User: What is the starting design, and how does it sit on its target?

Model: It is a nanobody against a nuclear pore complex subunit from a Bacteroidales bacterium. All structures and binding outcomes here are predictions from modeled complexes, not measurements.

Target: MSAMIEPLVIQATHDCPDVILNKEMNCLEISGKALPENPKEFFNPIVDWIKEYAKEPNDETIISFKMEYINSASQKKIHDIILICKEIHERNNPVYIDWYYHPDDDGMKEEGETLSDLVKIPFRFFIY

Starting nanobody: EVQLVESGGGLVQPGGSLRLSCAASGRPLIYSDTGWYRQAPGKGRELVAGIKRNDGSTGYADSVKGRFTISRDNAKNTLYLQMNSLRPEDTAVYYCAFPMGPRSLEDVDNMDYWGQGTLVTVSS

The two are predicted to dock like this:
């Protein structure tokens, strides 16, 4: 009998974001600063979680990115996560990427817009 | 969808007590530091009491210390504010709120989730 995937919760540090991945509560959030010393070690469990979630996603998937800073290596991993969300979308399962940015951070806004254009799944943009 | 619904407000005489509740749905309260805020007429919102997600430690505004107690019931996903020895200056709309991510509760403008508020009036 297949069990519900367990939540993955990572508490933020000054170099790593807060991560809340909880299928049962339909709560998928990544927030804070992403400049881990070892990007693969930090992000691989997150990517693996999303891959497993994508096998049997909720009726609607909303994943929120509220990032203060993203270094280049972390950007690639976030792109990988969003590509997995694209696979869900391609199976006609509703997906939204909620992308938050500071009003003064044109770079973060442009990052979200570039990803939206590249991946072609619904993004919703929020100022914070 | 995250929703926060405050209740328990009302009219009370000075020296009286009220208990406010904030029922949360769509997100466990234990994932964030959570606070009670209030907004008096013509004033900005101010942090009244906060509770930390990890160890449940609490903090209070000087104006309410010793009179108000914040608590959280994780099983019911509900935040409480016990208000004792109420004064007319406690009259305000009370809100529960918390941020997405690692933000100080003192950072009022950066709280991501707010309830609709519950009015507390302290009057003779």
């Amino acid at each position: 009998m297949s069990a519900m995937i367990e939540p993955l919760v990572i508490q933020a540090t000054h170099d790593c974001p807060d991560v809340i991945l909880n299928k049962e509560m339909n709560c998928l959030e990544i927030s804070g600063k992403a400049l881990p010393e070892n990007p693969k070690e930090f992000f691989n469990p997150i990517v693996d979680w999303i891959k497993e979630y994508a096998k049997e996603p909720n009726d609607e998937t909303i994943i929120s990115f509220k990032m203060e800073y993203i270094n280049s290596a972390s950007q690639k991993k976030i792109h990988d996560i969003i590509l997995i969300c694209k696979e869900i979308h391609e199976r006609n399962n509703p997906v939204y990427i909620d992308w938050y940015y500071h009003p003064d951070d044109d770079g973060m806004k442009e990052e979200g817009e570039t990803l939206s254009d590249l991946v072609k799944i619904p993004f919703r943009f929020f100022i914070y | 969808e995250v929703q926060l619904v405050e209740s328990g407000g009302g009219l009370v005489q000075p020296g009286g007590s009220l208990r406010l509740s904030c029922a949360a749905s769509g997100r466990p309260l234990i994932y964030s530091d959570t606070g009670w805020y209030r907004q008096a007429p013509g004033k900005g919102r101010e942090l009244v009491a906060g509770i930390k997600r990890n160890d449940g430690s609490t903090g209070y505004a000087d104006s309410v210390k010793g009179r108000f107690t914040i608590s959280r019931d994780n099983a019911k996903n509900t935040l409480y504010l016990q208000m004792n020895s109420l004064r007319p200056e406690d009259t305000a709309v009370y809100y529960c709120a918390f941020p997405m991510g690692p933000r100080s509760l003192e950072d009022v403008d950066n709280m991501d989730y707010w309830g609709q508020g519950t009015l507390v009036t302290v009057s003779s």

Numbering runs sequentially along each chain. The nanobody's loops rest mainly on the target's strands. In CDR1, Arg27 forms a salt bridge with target Glu29, and Tyr31 lies against target Val9 and Ile20. In CDR2, Arg53 pairs with target Asp18. In CDR3, Met100 nestles among target Glu29, Ser64, Lys66 and Tyr100. This design is the first baseline, and every change is to the nanobody.

User: Should Gly26 to Glu, Arg53 to Tyr and Pro102 to His go into the affinity-maturation round?

Model: No; they are predicted to undermine binding badly, and no reliable pose emerges. Tyrosine cannot reproduce Arg53's salt bridge to target Asp18, and histidine may fit poorly where Pro102 meets target Ala12, Ser31 and Gly32. Gly26 only grazes target Met25. No single change can be blamed.

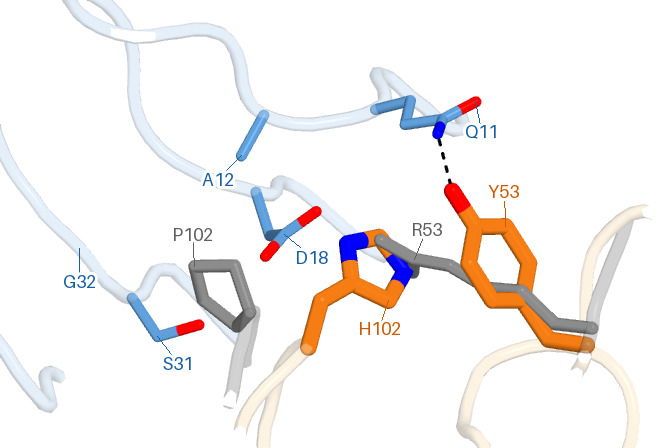
Pro102 to His and Arg53 to Tyr near target Ala12, Asp18 and Ser31, with old side chains gray, new ones orange and target residues blue. Throughout, dashed lines are the polar contacts of just the one model drawn; the text follows the consensus of the predictions, so the two can differ.

User: Good or bad for predicted binding: Gly26 to Ile with Pro28 to Met?

Model: Very bad, with no dependable placement. In the baseline, Pro28 rests on target Met25 and Gly26 brushes it. Both replacements suit a greasy neighbor, so the trouble may be loop shape, which glycine and proline strongly influence.

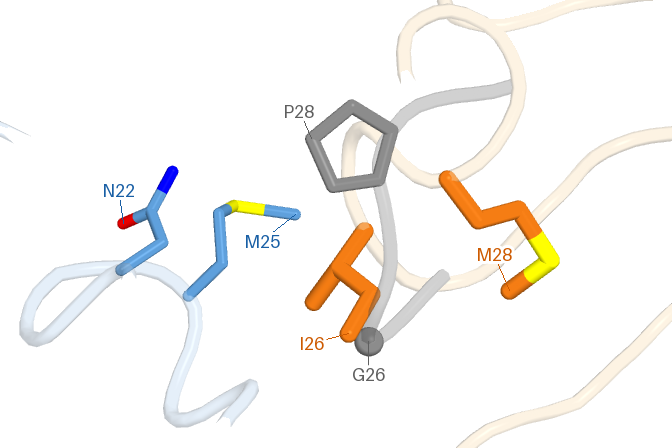
Pro28 to Met and Gly26 to Ile, overlaid on the baseline pose near target Asn22 and Met25.

User: Is this binder improved by Pro28 to Lys and Tyr113 to Arg?

Model: It appears not; predicted binding worsens sharply, and the pose is uncertain. Lysine brings charge to a hydrophobic contact with target Met25, while arginine may not reproduce Tyr113's hydrogen bond to target Glu29.

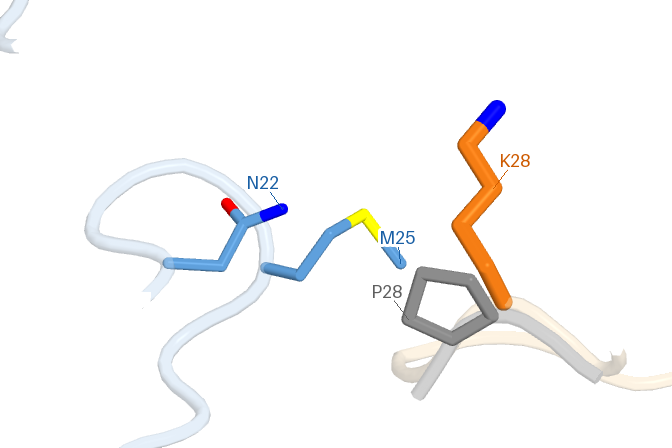
Pro28 to Lys beside target Asn22 and Met25.

User: Should Arg27 to Tyr and Asp112 to Ala go forward?

Model: No; they are expected to weaken binding greatly, leaving no trustworthy pose. The trial removes the charges behind two salt bridges, Arg27 to target Glu29 and Asp112 to target Lys66, which plausibly explains the loss.

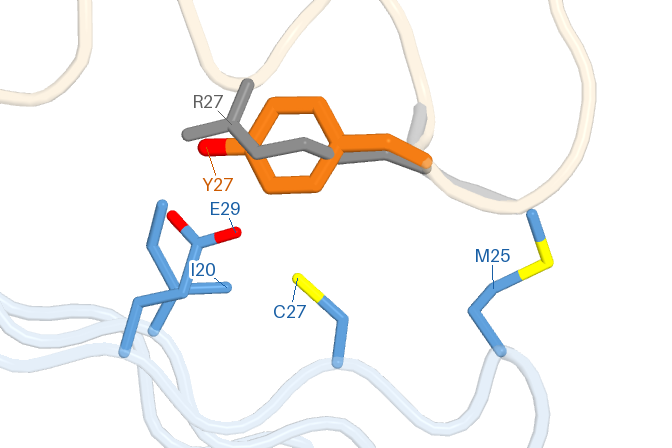
Arg27 to Tyr, overlaid on the baseline pose near target Cys27 and Glu29.

User: Good or bad: Met100 to Leu with Gly101 to Glu?

Model: Very bad in the prediction, which finds no settled pose. Branched leucine may not follow flexible methionine into its niche. Glutamate adds bulk and negative charge where Gly101 skims target Ser31 and the acidic Asp18.

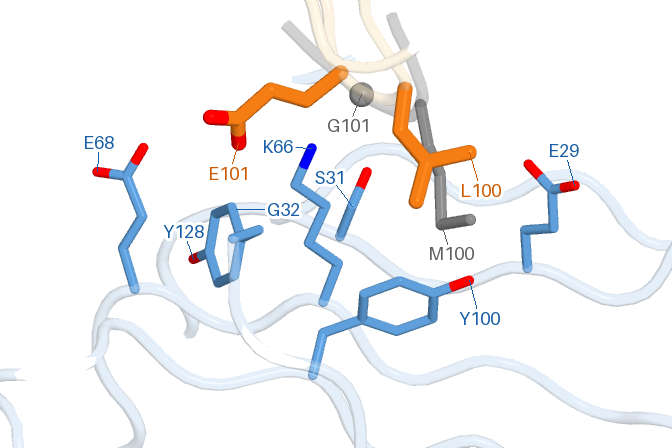
Met100 to Leu and Gly101 to Glu near target Glu29, Ser31 and Lys66.

User: Is the binder improved by Gly26 to Trp and Asn54 to Ser?

Model: It appears not; predicted binding worsens, and the placement is unreliable. Serine may be too short to keep Asn54's hydrogen bond to target Gln11, and tryptophan may strain the loop beside target Met25.

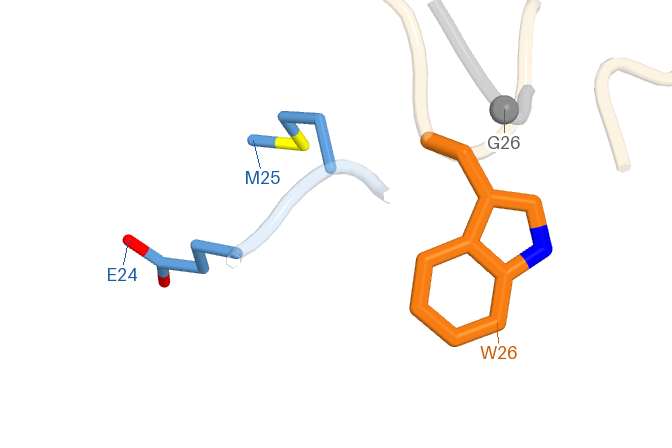
Gly26 to Trp beside target Glu24 and Met25.

User: Should Pro28 to Leu and Arg103 to Trp go into affinity maturation?

Model: Yes; they are predicted to boost binding greatly, and this becomes the baseline. Leu28 keeps the contact with target Met25. Arg103 pairs with target Glu68 but sits near the like charge of target Lys66. Tryptophan gives up that bridge, removes the repulsion and lies against target Gly32, Lys66 and Tyr128. The nanobody's Asn110 also gains a backbone hydrogen bond to that lysine. The new packing is a plausible cause, though the trial does not separate the changes.

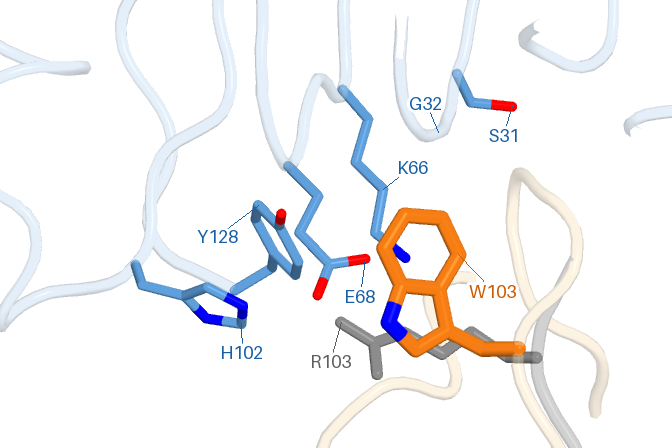
Arg103 to Trp among target Gly32, Lys66, Glu68 and Tyr128.

User: Good or bad: Gly26 to Ile with Tyr113 to Phe?

Model: Very bad for predicted binding, with no convincing pose. Phenylalanine lacks the hydroxyl that Tyr113 offers target Glu29. Isoleucine again restricts the backbone at Gly26, which only brushes target Met25 and Cys27.

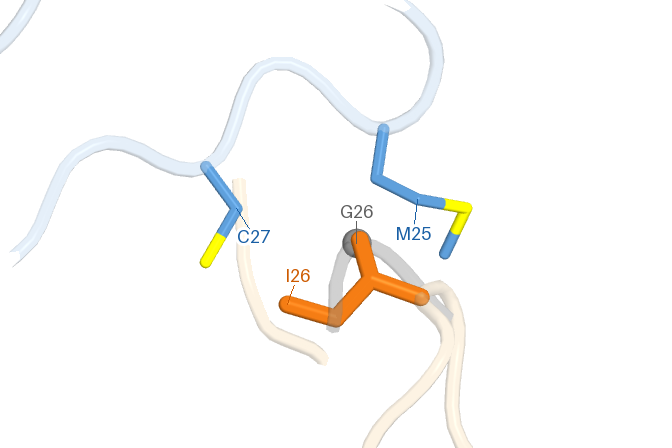
Gly26 to Ile, overlaid on the baseline pose near target Met25 and Cys27.

User: Is the binder improved by Ser32 to Tyr and Asp109 to Thr?

Model: It appears so; predicted binding improves, and both changes join the baseline. Ser32 makes no lasting contact, whereas tyrosine reaches target Ile20 and hydrogen bonds to target Glu29. Its ring and hydroxyl suit these greasy and acidic neighbors, probably explaining the gain. Thr109 loses Asp109's faint contact with target Tyr128.

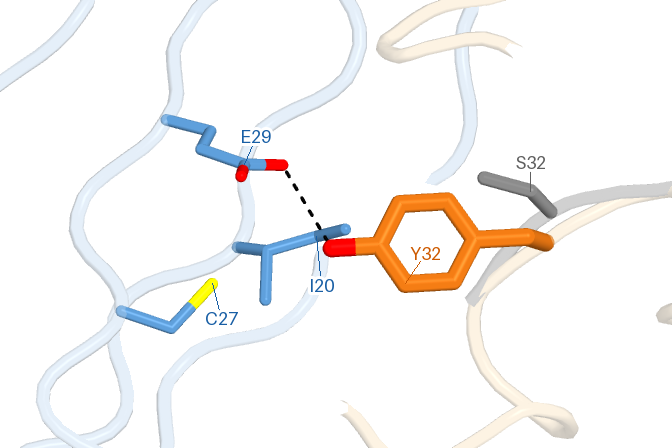
Ser32 to Tyr near target Ile20, Cys27 and Glu29.

User: Should Met100 to Leu and Gly101 to Asn go forward?

Model: No; they are predicted to undermine binding severely, and the pose is unresolved. In this baseline, Gly101's backbone hydrogen bonds to target Ser31, and Met100's to target Lys66. So close an approach may leave no room for asparagine, although leucine could also be responsible.

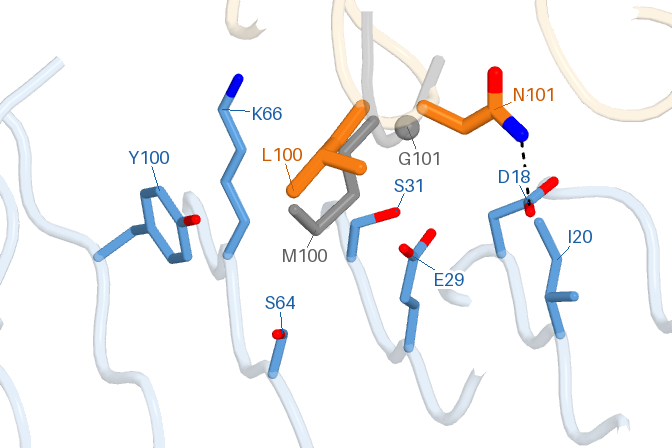
Met100 to Leu and Gly101 to Asn near target Ser31, Lys66 and Tyr100.

User: Good or bad: Gly26 to Val with Trp103 to Val?

Model: Very bad, the prediction says, with no firm placement. Valine is probably too small to cover target Gly32, Lys66 and Tyr128 as Trp103 does. The glycine beside target Met25 is also lost, so the cause is unclear.

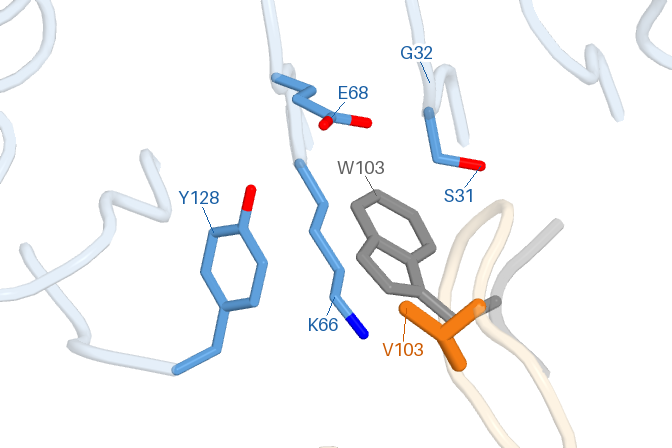
Trp103 to Val, overlaid on the baseline pose near target Gly32, Lys66 and Tyr128.

User: Is the binder improved by Tyr31 to Leu, Met100 to Phe and Asn110 to Gly?

Model: It appears not; predicted binding falls steeply. Leu31 still meets target Val9 and Ile20 but loses the hydrogen bond to target Asn22. Phe100 keeps methionine's contacts and adds target Ile30, Ser31 and Phe65, while Gly110 keeps the backbone bond to target Lys66. The lost bond, crowding or a looser loop may outweigh the extra contact.

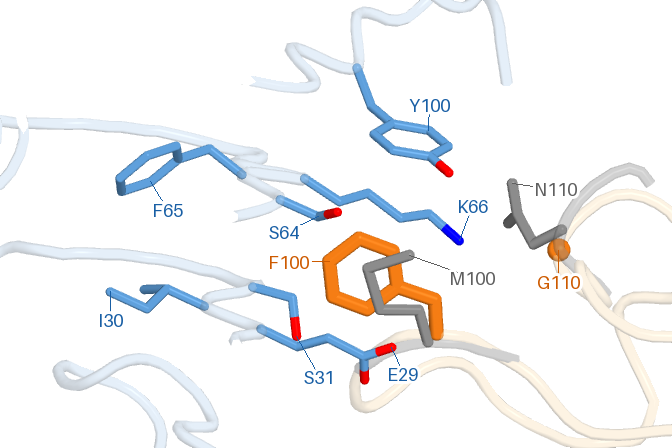
Met100 to Phe and Asn110 to Gly near target Ser31, Phe65 and Lys66.

User: Should Leu29 to Ile, Ser104 to Asp and Asn110 to Ser go into affinity maturation?

Model: Yes; they are predicted to boost binding, and all enter the baseline. Nanobody positions 29 and 104 have no stable target contact before or after, and Ser110 preserves the backbone bond to target Lys66. The contacts do not explain the gain.

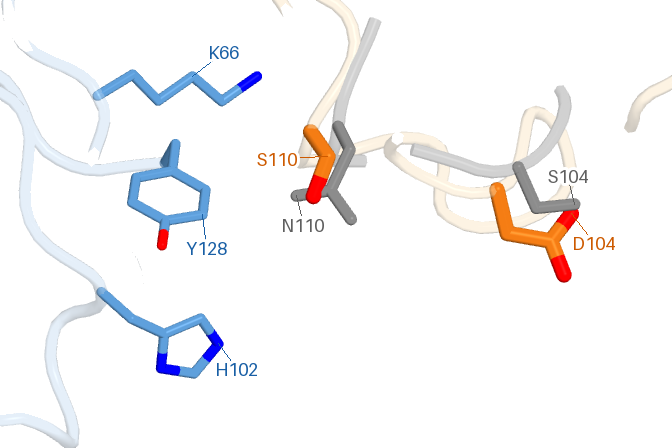
Asn110 to Ser and Ser104 to Asp, with target Lys66, His102 and Tyr128.

User: Good or bad: Arg53 to Trp with Gly101 to Ser?

Model: Very bad for predicted binding, and no credible pose forms. Tryptophan cannot form the salt bridge to target Asp18, and even serine may disturb Gly101's backbone bond to target Ser31.

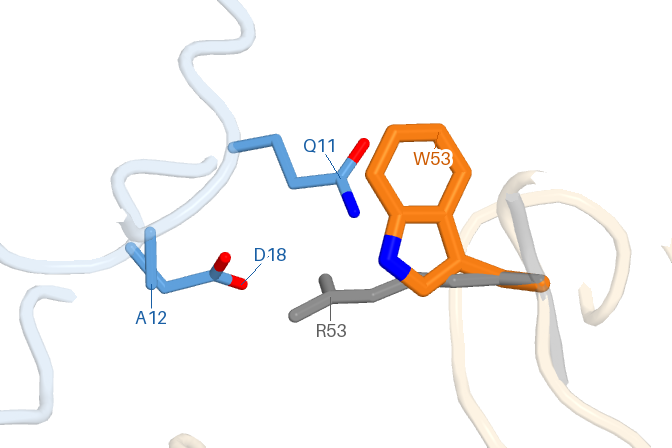
Arg53 to Trp, overlaid on the baseline pose near target Gln11, Ala12 and Asp18.

User: Is the binder improved by Gly101 to Met and Pro102 to Tyr?

Model: It appears not; predicted binding worsens greatly, without a reliable pose. Gly101 and Pro102 lie close against target Ser31, Ala12 and Gly32, where larger side chains may clash or reshape the loop.

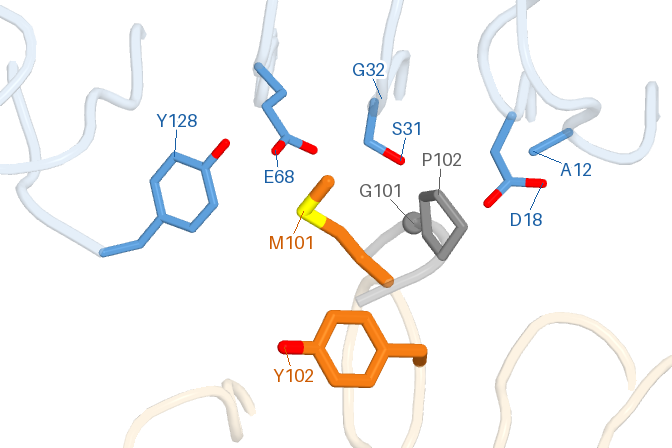
Gly101 to Met and Pro102 to Tyr near target Ala12, Ser31 and Gly32.

User: Which design is best overall?

Model: The one carrying Pro28 to Leu, Leu29 to Ile, Ser32 to Tyr, Arg103 to Trp, Ser104 to Asp, Asp109 to Thr and Asn110 to Ser. Its interface is modeled with confidence, and it is predicted to bind far better than the start.

Final nanobody: EVQLVESGGGLVQPGGSLRLSCAASGRLIIYYDTGWYRQAPGKGRELVAGIKRNDGSTGYADSVKGRFTISRDNAKNTLYLQMNSLRPEDTAVYYCAFPMGPWDLEDVTSMDYWGQGTLVTVSS

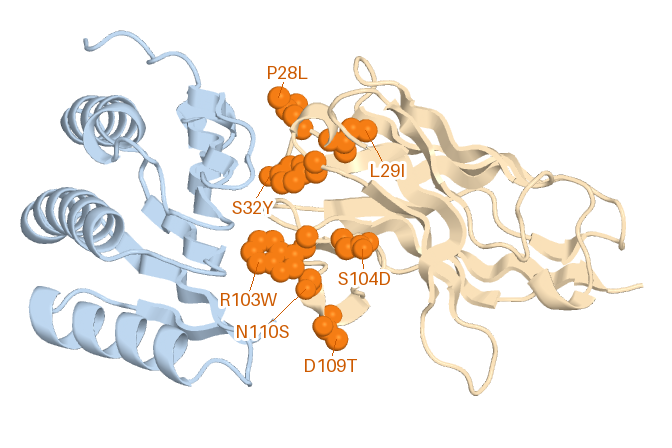
The final complex, with the target pale blue, the nanobody pale orange and side chains that differ from the start as orange spheres.

User: What does this target want from a binder?

Model: The predictions favor matched charges: Arg27 for target Glu29, Arg53 for target Asp18 and Asp112 for target Lys66. They favor hydrogen bonds from Tyr31 to target Asn22, Asn54 to target Gln11, and Tyr32 and Tyr113 to target Glu29.

For packing, they favor Leu28 on target Met25, the Tyr31 and Tyr32 rings on target Ile20, flexible Met100 beside target Tyr100, and a broad, uncharged Trp103 across target Lys66 and Tyr128.

They argue against removing those salt bridges or hydroxyls, and against replacing the nanobody's Gly26, Gly101 or Pro102, which probably shape its loops. Every trial combines changes, so these preferences for individual positions remain inferences.